The binder covers a helical face of an actinomycete chorismate mutase and the loops beside it. Methionines and leucines give this surface a nonpolar middle, and arginines make its rim largely positive.

Target sequence: MADVLDKTGARTDEAADVITGARERIDALDDRIIGLVQERMAVSAVVQDARIASGGRRVNLSREMEILGHYRGALGKPGTSLAMTLLELCRGRI

Starting minibinder, 92 residues: SLSFNEIIEKLKEAIEILDKILLEEFGFTFGYYNDIDDDGYSEDKDDRMHLGLLITYHARFYYKDMVERGNDSPSVIDDALRILDAYKKFMQ

At the start, the binder's second helix lay across target Met65, Leu68 and Met84, reaching from Arg72 at one end to Arg91 and Ile94 at the other. Its third helix met target Arg57, and a binder loop approached target Lys77. All structures and binding outcomes here were computed, not measured. Each step made one or two swaps in the reference, meaning the best design up to that point.

## Step 1: D38E

D38E made predicted binding essentially no different, and the starting design remained the reference. Asp38, in the binder loop, had formed a salt bridge with target Arg72, whereas the longer glutamate found no lasting partner. That bridge apparently contributed little here.

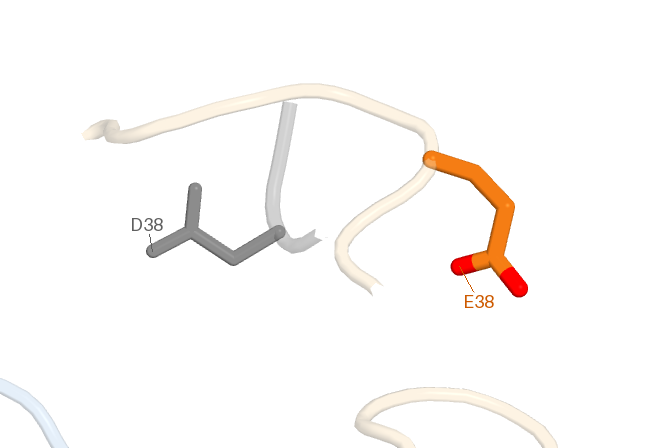
D38E, with the old binder laid onto the new pose, the old side chain gray and the new one orange; target residues, blue elsewhere, are too distant to be drawn. Here and below, any dashes link polar atoms that lie close in one sampled model; the text counts only contacts that most of the models share.

## Step 2: L54F

After L54F, the binder was predicted to bind far more loosely, and the swap was dropped. Leu54, on the second helix, had nestled among target Glu64, Met65, Leu68 and Met84. With phenylalanine the binder could not be placed reliably, so there were no new contacts to read. The rigid ring was probably too bulky for that space.

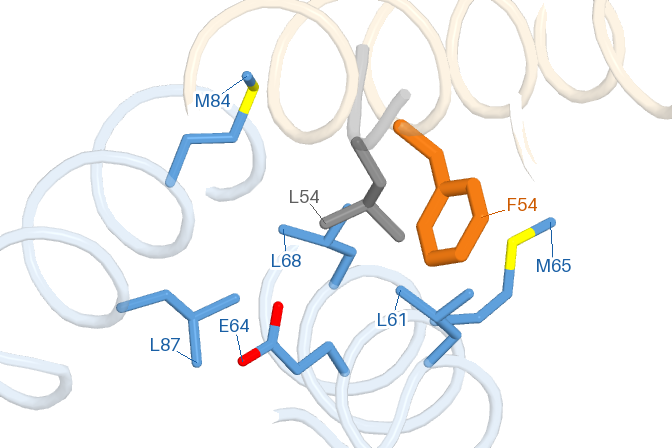
L54F amid target Leu61, Glu64, Met65, Leu68, Met84 and Leu87.

## Step 3: R82Y

Grafting R82Y onto the reference greatly improved its modelled grip, and this variant became the new reference. On the third helix, Arg82 had held its positive charge against target Arg57. Tyrosine kept that contact without the charge and also reached target Val59 and Leu61, so relief of repulsion and better nonpolar packing may both have helped. Nearby, binder Asp79 gained a salt bridge to target Arg57, and binder Ser75 a hydrogen bond to target Arg58.

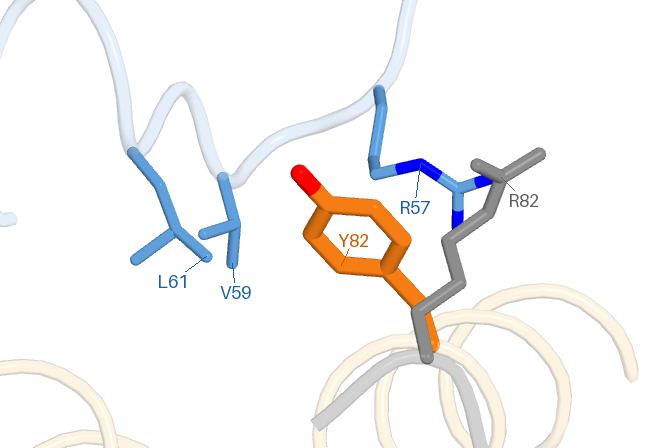
R82Y with target Arg57, Val59 and Leu61.

## Step 4: F61R

Put simply, F61R left the binder sticking about as before in the prediction, so the reference stood. Like the phenylalanine it replaced on the second helix, arginine lay against target Arg91 and Ile94. It added a hydrogen bond to the backbone of target Gly92 but brought a positive charge close to Arg91, and the two effects may have cancelled.

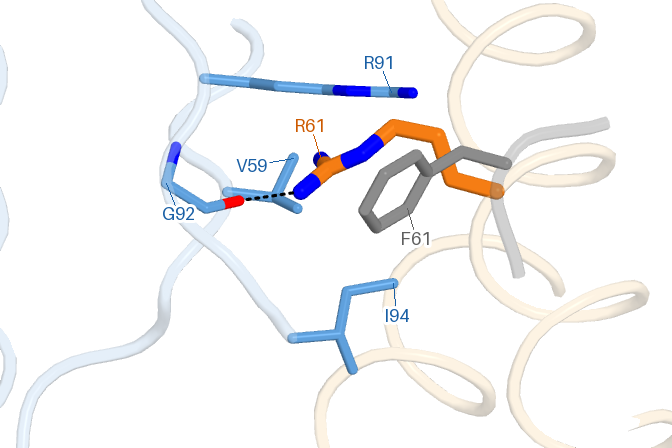
F61R beside target Val59, Arg91, Gly92 and Ile94.

## Step 5: L84F

Had L84F been adopted, the target would have been held more weakly, according to the prediction. Neither leucine nor phenylalanine at this third-helix position made sustained contact with the target. Elsewhere, binder Asp35 gained a salt bridge to target Lys77, and binder Asp65 lost touch with target Ile94. These indirect changes do not clearly explain the result.

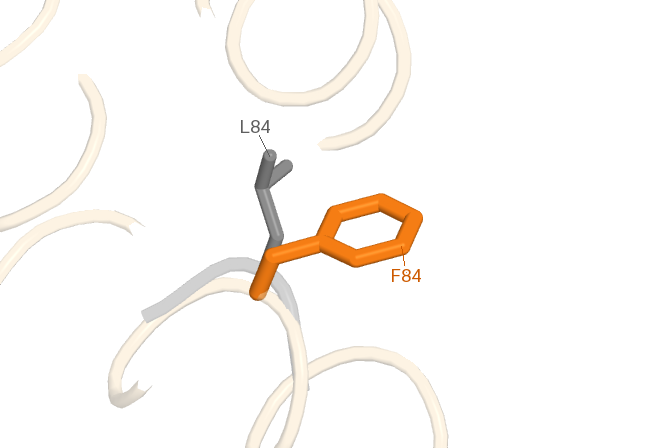
L84F, with no target residue near enough to be drawn.

## Step 6: Y82L

Y82L made predicted binding weaker, and tyrosine stayed. Leucine still touched target Arg57 but no longer reached Val59 or Leu61, and binder Ser75 lost its hydrogen bond to target Arg58. Since leucine is also neutral, the tyrosine probably offered more than removal of a charge: its ring could span this patch.

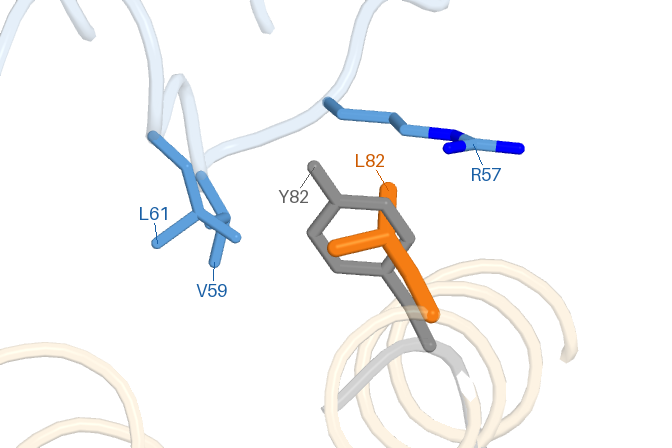
Y82L with target Arg57, Val59 and Leu61.

## Step 7: L53A

After L53A, the binder was expected to bind much more loosely, so the leucine was kept. From the second helix, Leu53 had rested against target Met84, which alanine only grazed. The likely cost was lost nonpolar cover over the methionine, though the binder also lost polar links to target Arg57 and Arg58.

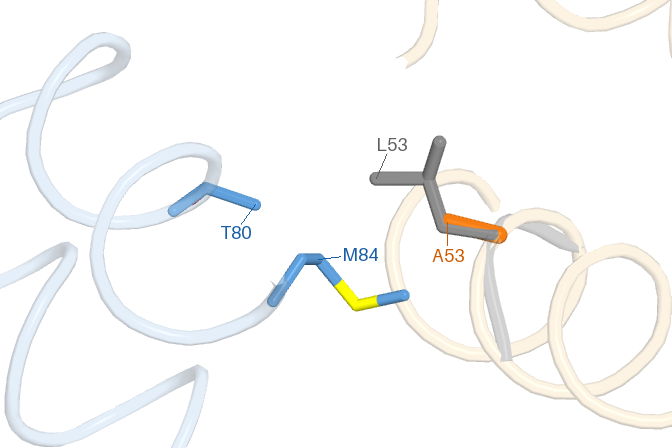
L53A near target Thr80 and Met84.

## Step 8: D46I+D65A

Adding D46I+D65A to the reference improved its computed grip, and both swaps were carried forward. At one end of the second helix, Ile46 traded the aspartate's salt bridge with target Arg72 for packing against it, plausible because arginine has a hydrocarbon stem beneath its charged tip. Toward the other end, Ala65 touched target Ile94, as the aspartate had. The swaps came together, so neither can be given the credit alone.

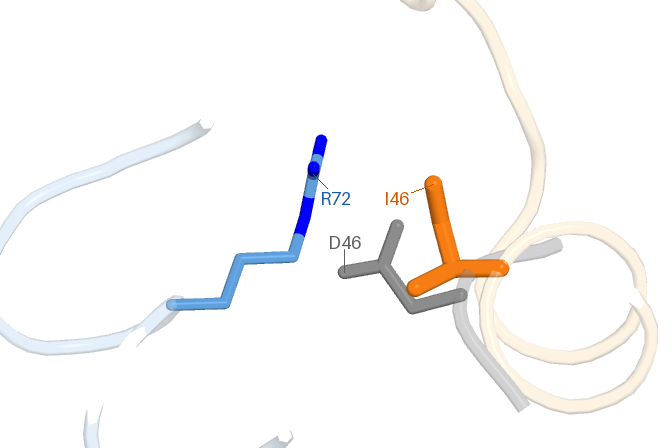
D46I beside target Arg72.

## Step 9: I46E

I46E made the modelled binder stick less tightly, and it was set aside. Glutamate stayed against target Arg72 and added a salt bridge, yet still fell behind isoleucine. An exposed ion pair may barely repay the cost of stripping water from its charges, which could make a nonpolar neighbor the better partner for this arginine.

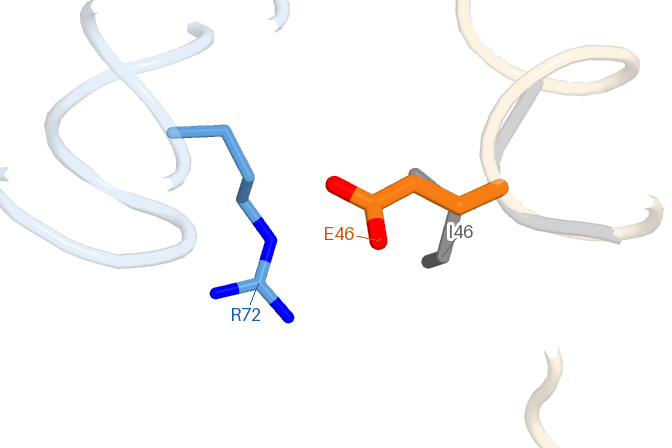
I46E beside target Arg72.

## Step 10: S75W

With S75W, the target was predicted to be held about equally tightly, and serine was retained. Ser75, on the third helix, had only brushed target Arg58, while tryptophan reached target Ile52, Arg58 and Ile94. Binder His58 meanwhile lost its packing against target Arg91. Touching more of the rim brought no evident net benefit.

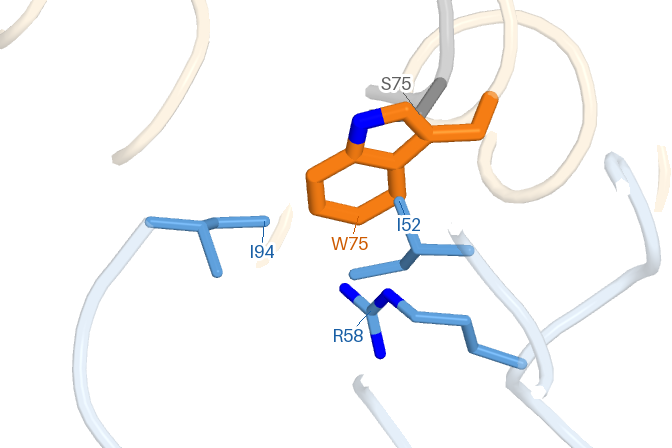
S75W among target Ile52, Arg58 and Ile94.

## Step 11: F61R

F61R, now on a reference carrying D46I+D65A, made predicted binding stronger and was carried forward. As in step 4, arginine kept the phenylalanine's contacts with target Arg91 and Ile94 and bonded to the Gly92 backbone, despite the nearby like charge. This time, binder Asp37 and Asp39 also gained salt bridges to target Lys77, and binder Ser75 regained its hydrogen bond to target Arg58. The arginine's own contacts cannot explain the different outcomes, which suggests that its value depended on the rest of the binder.

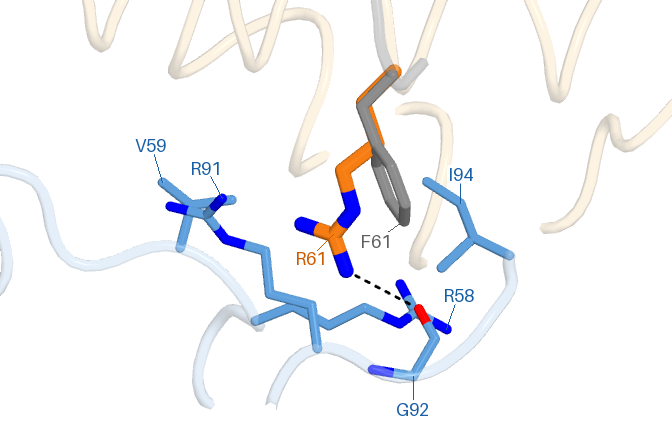
F61R with target Arg58, Val59, Arg91, Gly92 and Ile94.

## Step 12: D78E

After D78E, the binder was expected to bind much as before, and the reference was unchanged. Asp78, on the third helix, had formed a salt bridge with target Arg57, whereas glutamate simply leaned against that residue. As in step 1, one ion pair at the rim seemed dispensable.

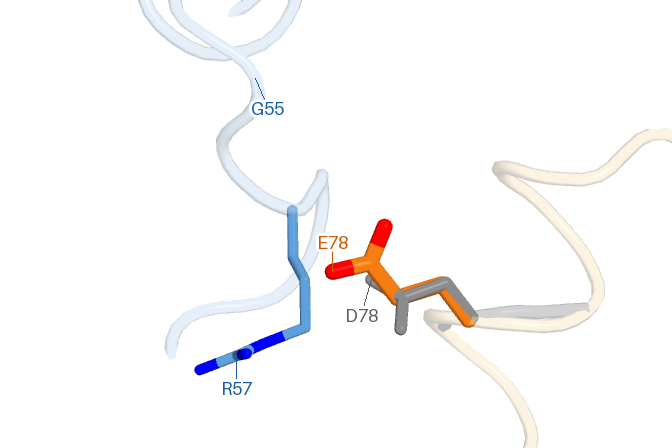
D78E near target Gly55 and Arg57.

## Step 13: D37E+L54V

Grafting D37E+L54V onto the reference greatly loosened its predicted grip, and neither swap was kept. In the binder loop, Glu37 lost the aspartate's salt bridge to target Lys77. Binder Val54 touched target Leu61 and Leu68 but gave up the leucine's contacts with Glu64 and Met65. The short, branched valine may have underfilled the site that phenylalanine seemed to crowd, although its effect cannot be separated from that of D37E.

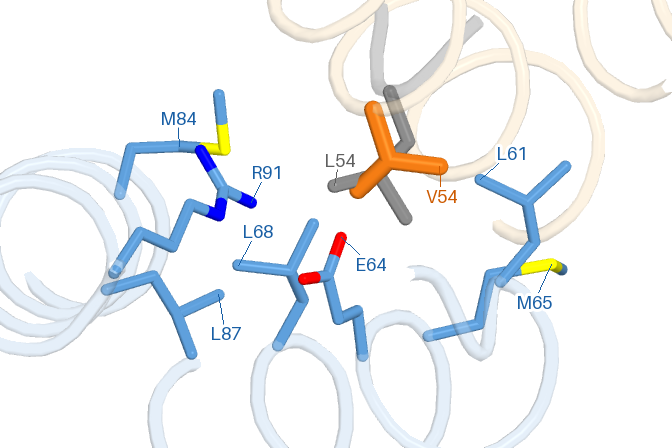
L54V amid target Leu61, Glu64, Met65, Leu68, Met84, Leu87 and Arg91.

## Step 14: H58D+D79W

Put simply, H58D+D79W made the binder stick far less tightly in the prediction, and the pair was discarded. His58, on the second helix, had touched target Val59 and hydrogen-bonded to Glu64 and Arg91. Asp79, on the third, had held target Arg58 by both backbone and side chain. The variant gave no trustworthy arrangement of the complex. An acid facing target Glu64, the loss of the hold on Arg58, or both could have been responsible.

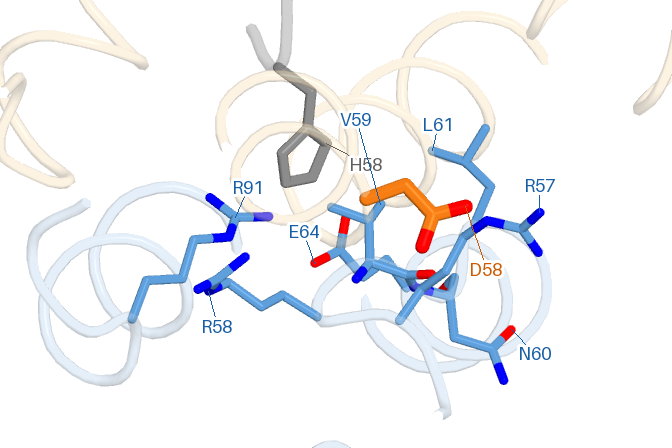
H58D, with the variant laid onto the earlier design's pose, near target Arg57, Arg58, Val59, Asn60, Leu61, Glu64 and Arg91.

## Step 15: H58Y+Y82E

Had H58Y+Y82E been adopted, the computed hold on the target would have been weaker. Binder Tyr58 preserved the histidine's hydrogen bonds to target Glu64 and Arg91 and also reached Leu61. Binder Glu82 formed a salt bridge with target Arg57, but lost the ring's contacts with Val59 and Leu61, including a hydrogen bond to the Leu61 backbone. Losing Tyr82 is the likelier cause, in keeping with step 6, though neither swap was tested alone.

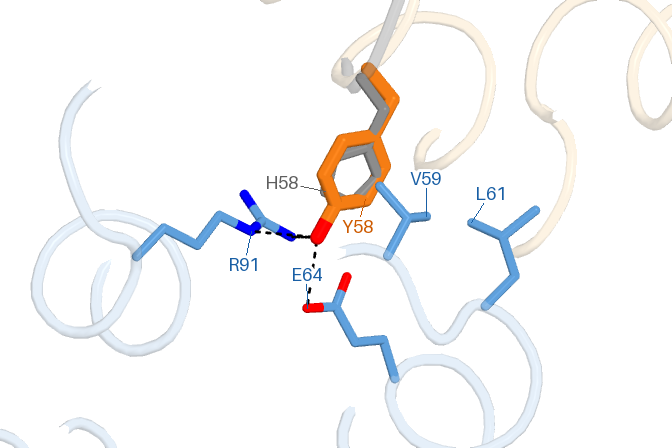
H58Y with target Val59, Leu61, Glu64 and Arg91.

## Step 16: R61D+S75E

R61D+S75E made no appreciable difference to predicted binding, and the reference stayed. Binder Asp61 still touched target Ile94, but lost the arginine's packing against Arg91 and its bond to Gly92. Binder Glu75 lost the serine's hydrogen bond to target Arg58. Removing the like charge beside Arg91 may have offset these losses.

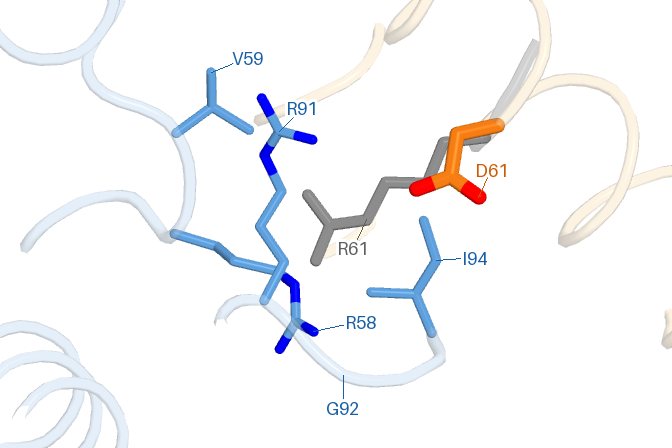
R61D with target Arg58, Val59, Arg91, Gly92 and Ile94.

## Step 17: I46S

After I46S, the binder was predicted to bind far more loosely, and isoleucine remained. The small, polar serine scarcely reached target Arg72. The binder loop also lost contacts, with Tyr33, Asp37 and Asp38 letting go of target Met84, Lys77 and Arg72, respectively. Isoleucine's packing may therefore have helped to seat that loop.

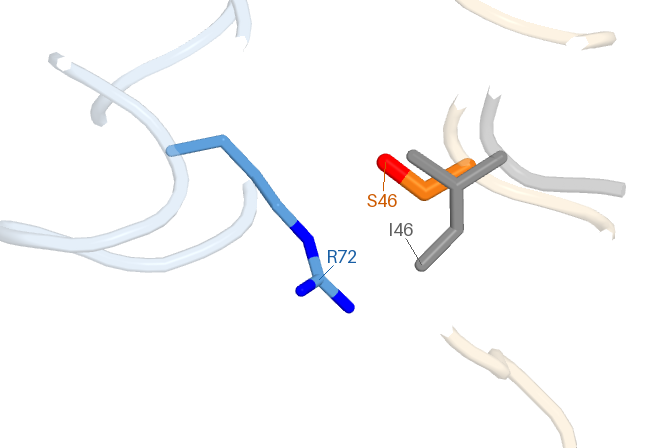
I46S beside target Arg72.

## Step 18: I46E

Placing I46E on the reference, which now included F61R, greatly loosened its modelled grip, and the swap was rejected. Glutamate again lay against target Arg72 and formed a salt bridge, but the loop contacts lost with serine were lost here too. Since both a small polar residue and a longer acidic one fell short, nonpolar bulk seems to be what suited this position.

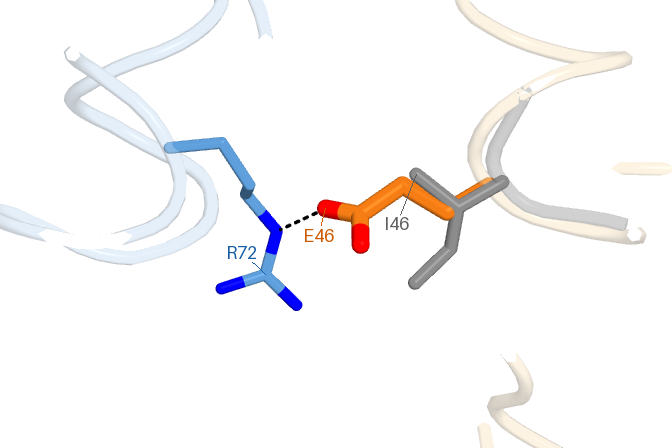
I46E with target Arg72.

## What this target wants

The best design was the one from step 11, carrying D46I+F61R+D65A+R82Y. It was predicted to bind far better than the start, with a confidently modelled interface.

Final sequence: SLSFNEIIEKLKEAIEILDKILLEEFGFTFGYYNDIDDDGYSEDKIDRMHLGLLITYHARRYYKAMVERGNDSPSVIDDALYILDAYKKFMQ

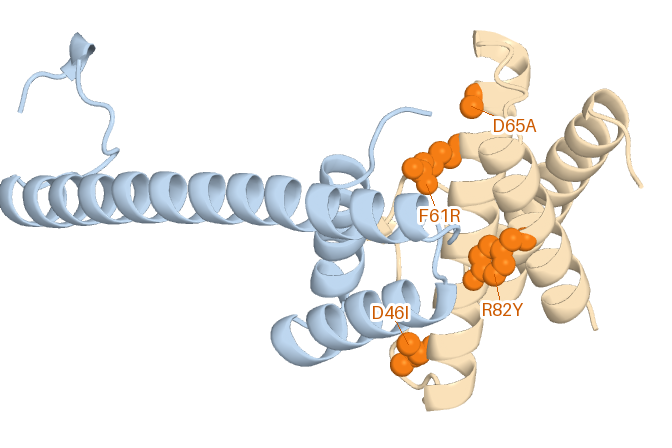
The final complex, with the target pale blue, the binder pale orange and the side chains that differ from the start as orange spheres.

The predictions favor a closely fitted nonpolar center on the binder's second helix, with Leu53 over target Met84 and Leu54 against target Glu64, Met65 and Leu68. Beside them, binder His58 hydrogen-bonds to target Glu64 and Arg91, a role tyrosine could also fill in the model. Binder His50 and Tyr57 add packing and hydrogen bonds, though neither was varied.

At the positive rim, the predictions favor packing against the arginines over simply matching their charge. Binder position 46 did best with isoleucine against target Arg72, and position 82 with tyrosine spanning target Arg57, Val59 and Leu61. Arginine at binder position 61 helped only once D46I+D65A was present, while positions 38, 75 and 78 tolerated the swaps tried.

The changes to avoid in the binder, on these predictions, are alanine at 53, phenylalanine at 54 or 84, serine or glutamate at 46, and arginine or leucine at 82. Valine at 54, aspartate at 58, tryptophan at 79 and glutamate at 37 or 82 are also suspect, although each was seen only alongside another swap.